The site on this DUF429 domain-containing protein poses a mixed chemical problem. A strand surface carrying valine, leucine and tyrosine lies beside a helix rich in polar side chains, so a binder must cover greasy surface while offering hydrogen bonds to groups it takes out of water. All structures and outcomes here are computed estimates that only experiments could confirm.

Target: MLNHKPFVVVGVDLAGSPRRPTGVCVLYGIKALTHIAFTDEEILNPIHQTQPDIVPIDAPLSLPNRRKTIHDRSGEHLRDCDRELQKRGIRFFPVTLGPMRMLTERGIALKGKIEEMGYRTVECYPGGAQDVWGIPRQRRDIKGLWLGLKKLGVRGLTETMTGDELDAVTAALVGRWFLLGKGEMLGGEEGIVMPSDNRKSKT

Starting nanobody: QVQLQESGGGLVQPGGSLRLSCAASGSTVDDLLVGWYRQPPGKQREWVATIFAPGILIYADSVKGRFAISRDNAKNTVYLQMNDLKPEDTAVYYCNALGDGTYSWGQGTQVTVSS

Backbone model:
């Protein structure tokens, strides 16, 4: 009866440089459309075009405490959200690890551009979300990841989608879960959004 | 691979109308997110309108109420109906498509609004 528009989410599996492939997923309700992007323009265009309700990005979007830049050597190595992932037994890489520095720098820059356009960004971690959902990470079993996303209700998945595209679909689906009240923010307002984890912590 | 061809540009007086076409091949437009962008003289390309998934039509504020985007699945074509044209609508208009693993642009069609 009411004409409710489904949520629109743009999920980004960000590469550390424009020379490497970035997965991008536009998720309209549960229907996924994907492409591989290289330049920031190719990432930002779908966000312009769709005016998304949220933009989950698979990249660190914040720095550890007491670091002013990712290149500071005297600050902490883990963010509060990273410590929350540790507590839950979810594997991740610290932002200060060498390859992660370039990704973090790009992620923070893209966050700034997207928020200047008027859209909300959140950091996500597709591998962690896949762990919570009990579906395999791409490196372990890409066909299992594809099947797992279909079982979670995503439509529009093709058999030719790459791991980068499937991680972008994962990022977008996490954003959708968050908008539906089925996600949580770990580590404060600038933390990582994750699907809600029914695996309770016990001492 | 998706390929896009724009047509329908030209010279029109202020207040006039034009309909631009974006013909697609290599994929069905119903499975794509299709947008129109424009590049005014000496300016950066700017987004104009988008059609994707049933019932989602999105417009830039500057064209809302004057432009209408639509899709004809039988012709595999997306249209941009431009009404009440103004000199500031003068630009090269590009269509763009996202989906099926690709991100494609057409070559553009010139629209000139001048007395």
């Amino acid at each position: 009866m009411l004409n409710h528009k489904p949520f629109v989410v743009v999920g980004v599996d960000l590469a550390g440089s424009p020379r490497r492939p970035t997965g991008v997923c536009v998720l309209y309700g549960i229907k996924a459309l994907t492409h591989i992007a290289f330049t920031d323009e190719e990432i930002l265009n779908p966000i312009h075009q769709t005016q998304p309700d949220i933009v989950p990005i698979d990249a660190p979007l914040s720095l550890p405490n007491r670091r002013k830049t990712i290149h500071d050597r005297s600050g902490e190595h883990l963010r509060d959200c990273d410590r929350e992932l540790q507590k839950r037994g979810i594997r991740f890489f610290p932002v200060t690890l060498g390859p992660m520095r370039m990704l973090t720098e790009r992620g923070i820059a893209l966050k700034g551009k997207i928020e200047e356009m008027g859209y909300r960004t959140v950091e996500c971690y597709p591998g962690g979300a896949q762990d919570v959902w009990g579906i395999p990470r791409q490196r372990r079993d890409i066909k299992g990841l594809w099947l797992g996303l279909k079982k979670l209700g995503v439509r529009g998945l093709t058999e030719t989608m790459t791991g980068d595209e499937l991680d972008a679909v994962t990022a977008a689906l996490v954003g959708r879960w968050f908008l539906l009240g089925k996600g949580e923010m770990l580590g404060g307002e600038e933390g990582i959004v994750m699907p809600s984890d029914n695996r309770k912590s016990k001492t | 691979q998706v390929q896009l061809q724009e047509s329908g540009g030209g010279l029109v007086q202020p207040g006039g109308s034009l309909r631009l076409s974006c013909a697609a091949s290599g994929s069905t437009v119903d499975d794509l997110l299709v947008g129109w962008y424009r590049q005014p003289p000496g300016k950066q390309r700017e987004w104009v309108a988008t059609i994707f998934a049933p019932g989602i039509l999105i417009y830039a504020d500057s064209v809302k109420g004057r432009f209408a985007i639509s899709r004809d699945n039988a012709k595999n074509t997306v249209y941009l109906q431009m009404n009440d044209l103004k000199p500031e609508d003068t630009a090269v208009y590009y269509c763009n498509a996202l989906g099926d693993g690709t991100y494609s642009w057409g070559q553009g069609t010139q629209v000139t609004v001048s007395s």

Numbering runs sequentially along each chain, with no antibody scheme. The starting design is the current lead until a variant outranks it.

Round 1. Were the binder to carry T102V+Y103F, how would it fare against the current lead?

Result: Far worse, by prediction. In CDR3, T102 only grazes the target, while Y103 rests against target H35, E42 and N45 and hydrogen-bonds to N45. The variant cannot be placed reliably. Losing the tyrosine hydroxyl may matter, but neither replacement is isolated.

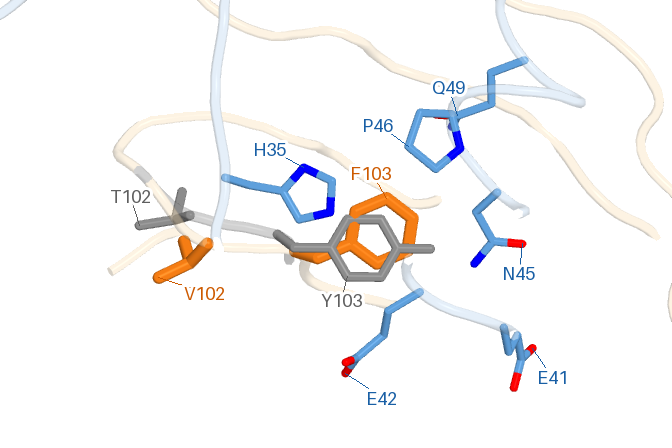
T102V+Y103F near target H35, E42 and N45, with old side chains gray, new ones orange and target residues blue. Each close-up shows one of several predicted models, with close polar atoms joined by dashes; the text goes by what most predictions agree on, which may be fewer bonds.

Round 2. After L33N+G99Q, how well does the nanobody bind?

Result: Predicted binding is much weaker. Binder L33, in CDR1, sits against target V26, Q49 and T50, while G99 in CDR3 skims target T34. No dependable arrangement emerges afterward, perhaps because a polar amide suits the valine surface poorly, though G99Q could also contribute.

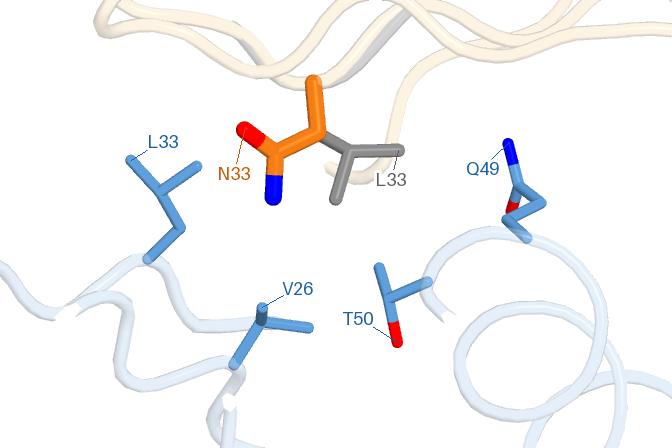
L33N overlaid on the earlier pose, near target V26, L33, Q49 and T50.

Round 3. If G35E+P54V went in, would the complex be more or less stable?

Result: Much less stable, as modelled. G35 in CDR1 lightly brushes target Q49, and the backbone of P54 in CDR2 hydrogen-bonds to target Y28. The variant's placement is uncertain. Crowding by glutamate or a loop loosened without proline could be responsible.

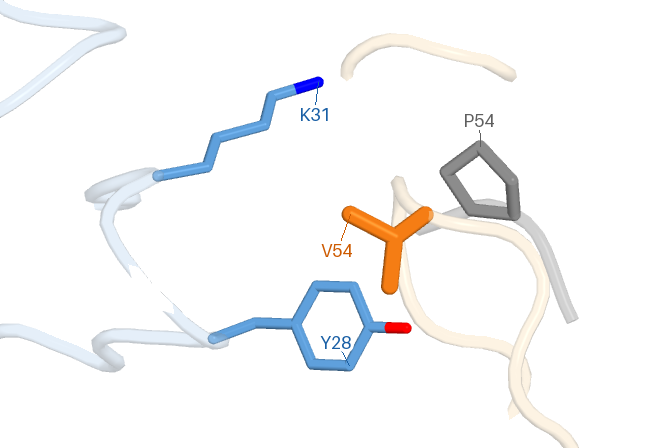
P54V overlaid on the earlier pose, near target Y28 and K31.

Round 4. How would a binder carrying D31F compare with the current lead?

Result: It is expected to fare worse. Both side chains at this CDR1 position only graze target K31 and L33, so the contacts do not explain the decline.

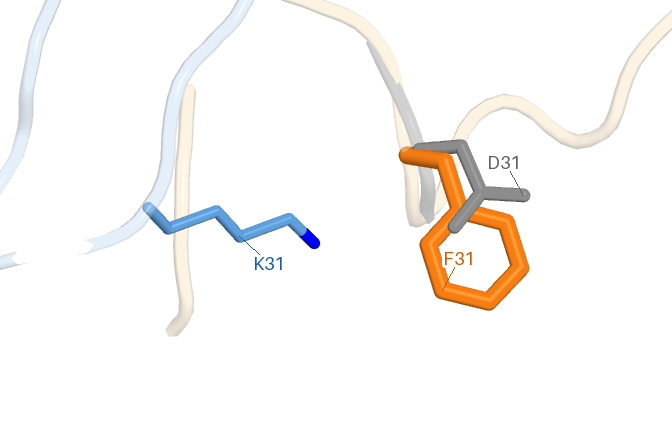
D31F beside target K31.

Round 5. How well does the nanobody bind after L33F?

Result: Far less well, by prediction. Leucine's fit against target V26, Q49 and T50 gives way to an unreliable placement. Phenylalanine is also hydrophobic, which suggests that its ring is too large or the wrong shape.

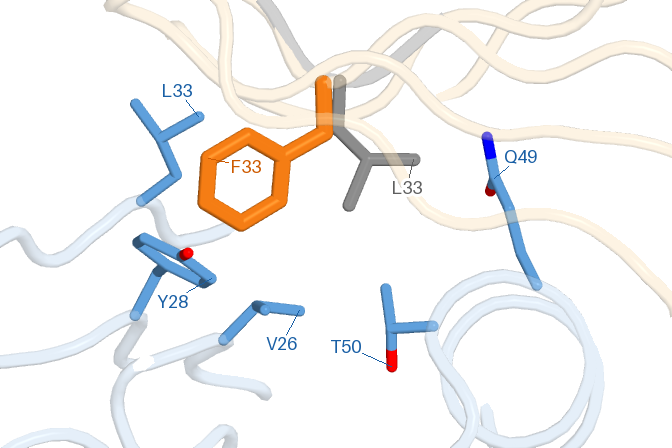
L33F near target V26, Y28, L33, Q49 and T50.

Round 6. Would L33T make the complex more or less stable?

Result: The computed complex is much less stable. No trustworthy arrangement replaces leucine's contacts with target V26, Q49 and T50. Threonine is probably too short or too polar to cover this patch.

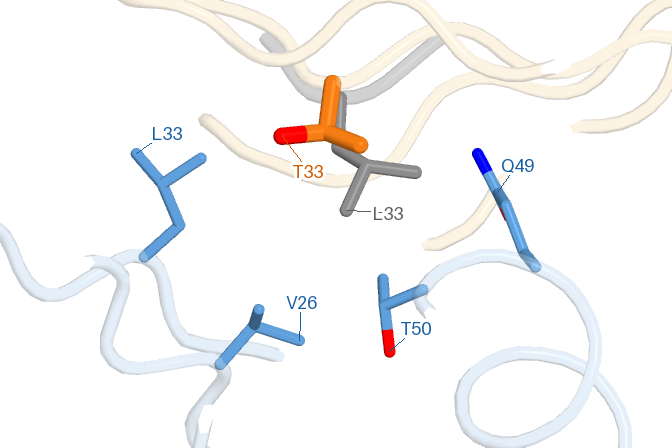
L33T near target V26, L33, Q49 and T50.

Round 7. Were the binder to carry L33I, how would it fare?

Result: It is predicted to do better and becomes the current lead. Where leucine meets target V26, Q49 and T50, isoleucine meets target V26 and L33. Binder Y103 also gains contact with target P46. Isoleucine keeps leucine's size and greasiness but branches nearer the backbone, which may fit the nonpolar strand surface better.

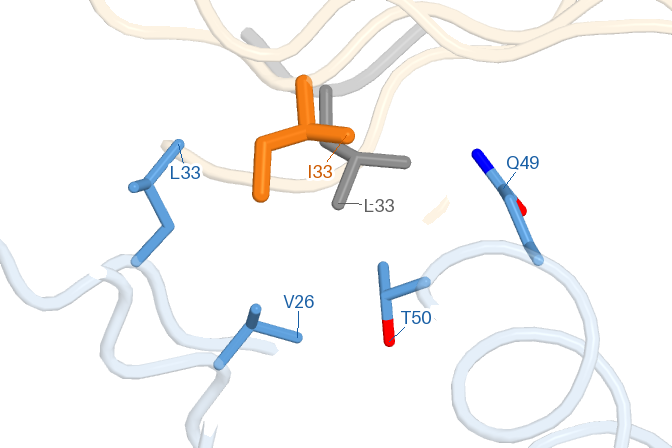
L33I near target V26, L33, Q49 and T50.

Round 8. After I33G+Y103V, how well does the nanobody bind?

Result: Modelled binding is far weaker. In the current lead, I33 covers target V26 and L33, and Y103 covers target H35, N45 and P46. The variant finds no convincing position. Both replacements remove contact surface, so either could be to blame.

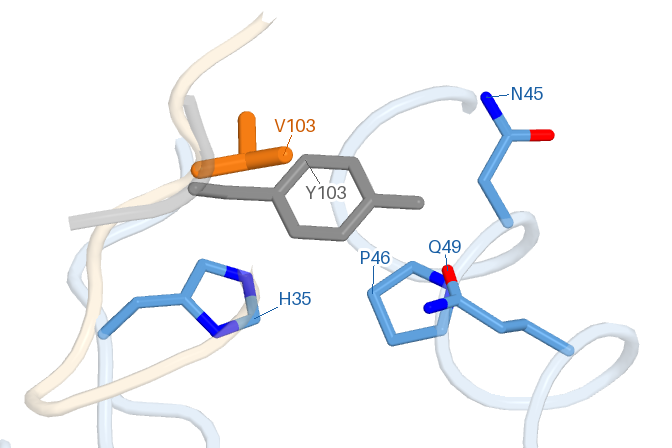
Y103V overlaid on the earlier pose, near target H35, N45, P46 and Q49.

Round 9. If G101R went in, would the complex gain or lose stability?

Result: A large loss is predicted. G101 in CDR3 makes a backbone-to-backbone hydrogen bond with target T34. Arginine trades this for a salt bridge with target E165. Meanwhile, binder Y37 loses a hydrogen bond to target Q49, and Y103 loses contact with target P46. The charge pair apparently cannot repay these losses.

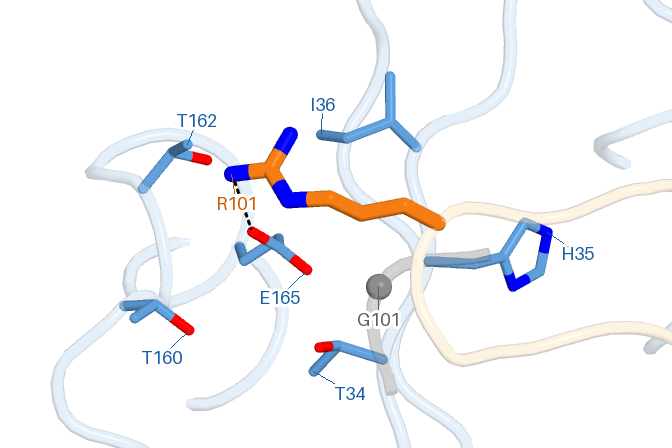
G101R near target T34, H35, T160 and E165.

Round 10. How would a binder with I56K compare with the current lead?

Result: It is expected to fare better, so I56K joins L33I in the current lead. Both residues at this CDR2 position lie against target Y28, leaving the gain unexplained by contacts. Lysine may cover the ring with its carbon chain while its charged tip stays in water.

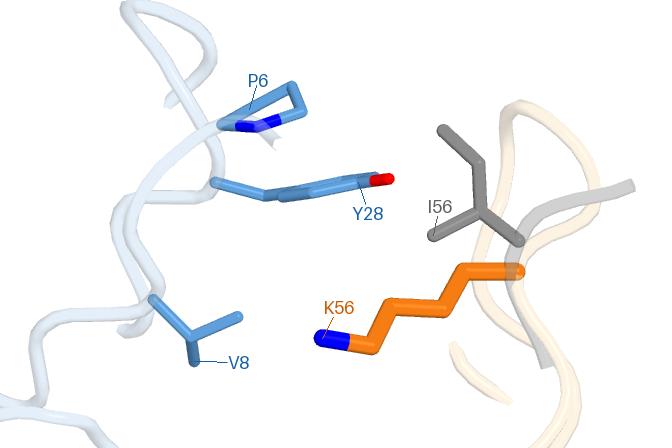
I56K near target P6, V8 and Y28.

Round 11. With K56 now present, how well does the nanobody bind after G101R?

Result: Less well, by prediction. This time arginine keeps glycine's backbone bond to target T34, adds a hydrogen bond to the backbone of target T160, and leans against target E165 in a salt bridge. These attractive contacts do not account for the decline.

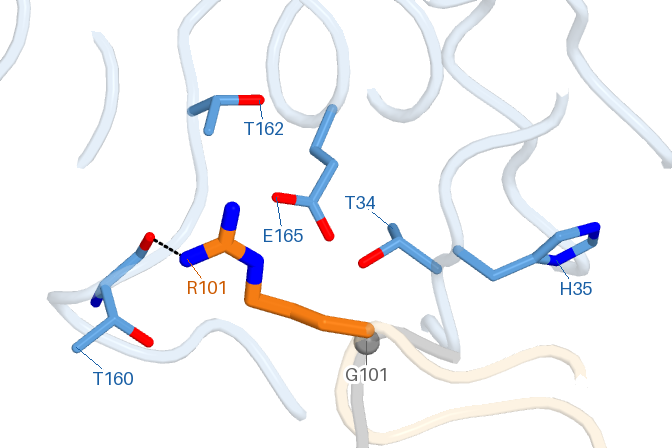
G101R near target T34, T160, T162 and E165.

Round 12. Would K56L+Y103H leave the complex more or less stable?

Result: Far less stable, as computed, with the binder sitting differently. L56 keeps lysine's contact with target Y28 and adds target T50. Whereas Y103 lies against target H35, N45 and P46 and hydrogen-bonds to Q49, H103 touches target T158 instead. Leaving the helix may be costly, but either replacement could drive the shift.

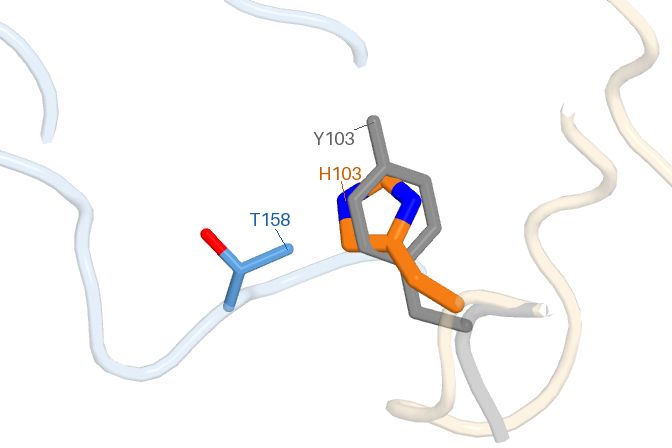
Y103H near target T158, with the old binder overlaid on the new pose.

Round 13. Were the binder to carry G101M+Y103G, how would it fare?

Result: It is predicted to do much worse. M101 touches target N45 in place of glycine's backbone bond to target T34. G103 makes no lasting contact, giving up tyrosine's hold on target H35, N45, P46 and Q49. Together, the replacements seem to unseat CDR3.

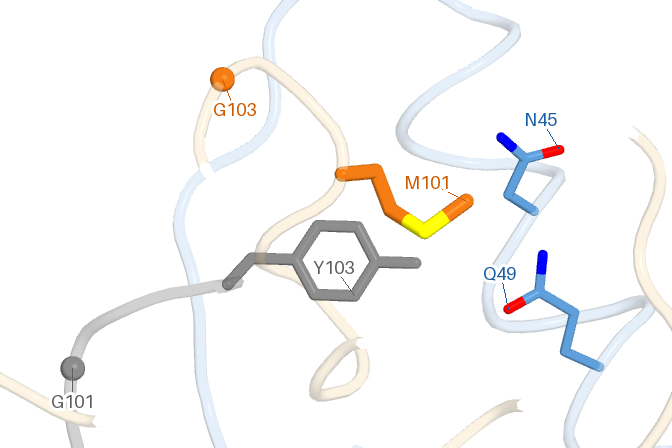
G101M+Y103G near target N45 and Q49, with the old binder overlaid on the new pose.

Round 14. After G101R+Y103N, how well does the nanobody bind?

Result: Predicted binding improves, and both replacements enter the current lead. R101 retains the backbone bond to target T34, hydrogen-bonds to the backbone and side chain of target T160, rests against T160 and M161, and forms a salt bridge with target E165. N103 gives up tyrosine's contacts with target P46 and Q49 but hydrogen-bonds to target H35 and N45. Target Q49 also gains a hydrogen bond from the binder's I33 backbone and contact with binder L98.

Only Y103N separates this variant from round 11, so it helps when R101 is present, perhaps because a smaller side chain lets the loop settle. Its effect without R101 is untested.

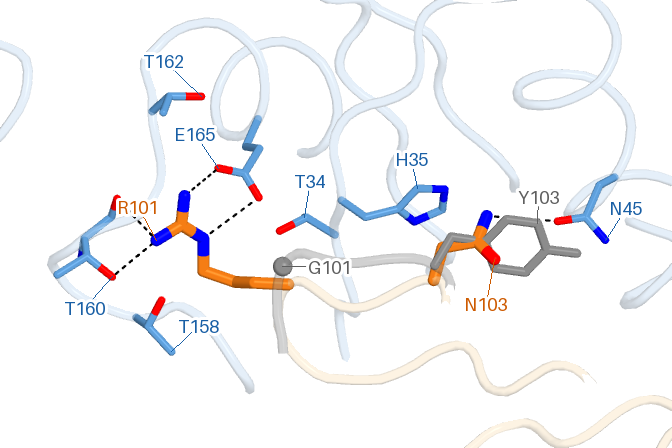
G101R+Y103N near target T34, H35, N45, T160 and E165.

Round 15. If D31W went in, would the complex be more or less stable?

Result: Less stable, as modelled. Aspartate skims target L33, and tryptophan only brushes target K31 and L33, while binder R101 loses contact with target M161. As with phenylalanine, a ring here seems to find little surface to cover.

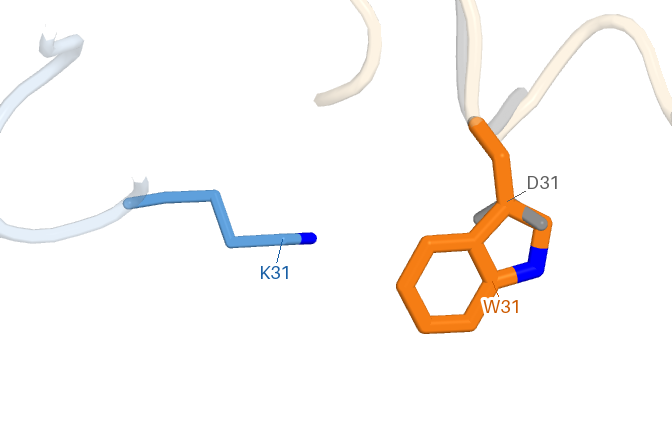
D31W beside target K31.

The best design carries L33I+I56K+G101R+Y103N. It is predicted to bind far better than the start, with a confidently modelled interface.

Final nanobody: QVQLQESGGGLVQPGGSLRLSCAASGSTVDDLIVGWYRQPPGKQREWVATIFAPGKLIYADSVKGRFAISRDNAKNTVYLQMNDLKPEDTAVYYCNALGDRTNSWGQGTQVTVSS

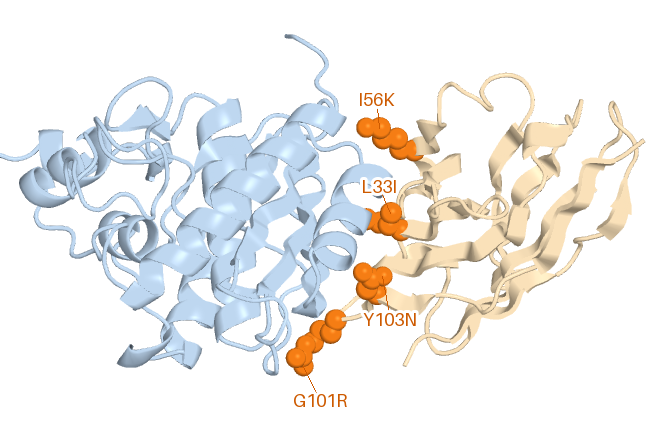
The final complex, with the target pale blue, the binder pale orange and side chains changed from the start as orange spheres.

The predictions favor a binder that covers the nonpolar strands and hydrogen-bonds to their polar surroundings. At binder position 33, they prefer a medium-sized aliphatic side chain, especially isoleucine, against target V26 and L33. Aromatic binder F52 covers target V8 and Y28. Lysine is favored over isoleucine at binder position 56, although it is not among the final contacts. Along the helix, binder Y37, T50 and N96 hydrogen-bond to target Q49, with binder W47 and L98 close against it, though none of these positions is varied. In CDR3, the predictions favor a pairing: arginine at 101, reaching target T160 and E165 while keeping the backbone bond to T34, and a small amide at 103 for target H35 and N45. They argue against bulky aromatic or small polar residues at binder position 33, aromatic rings at 31, and arginine at 101 while tyrosine remains at 103.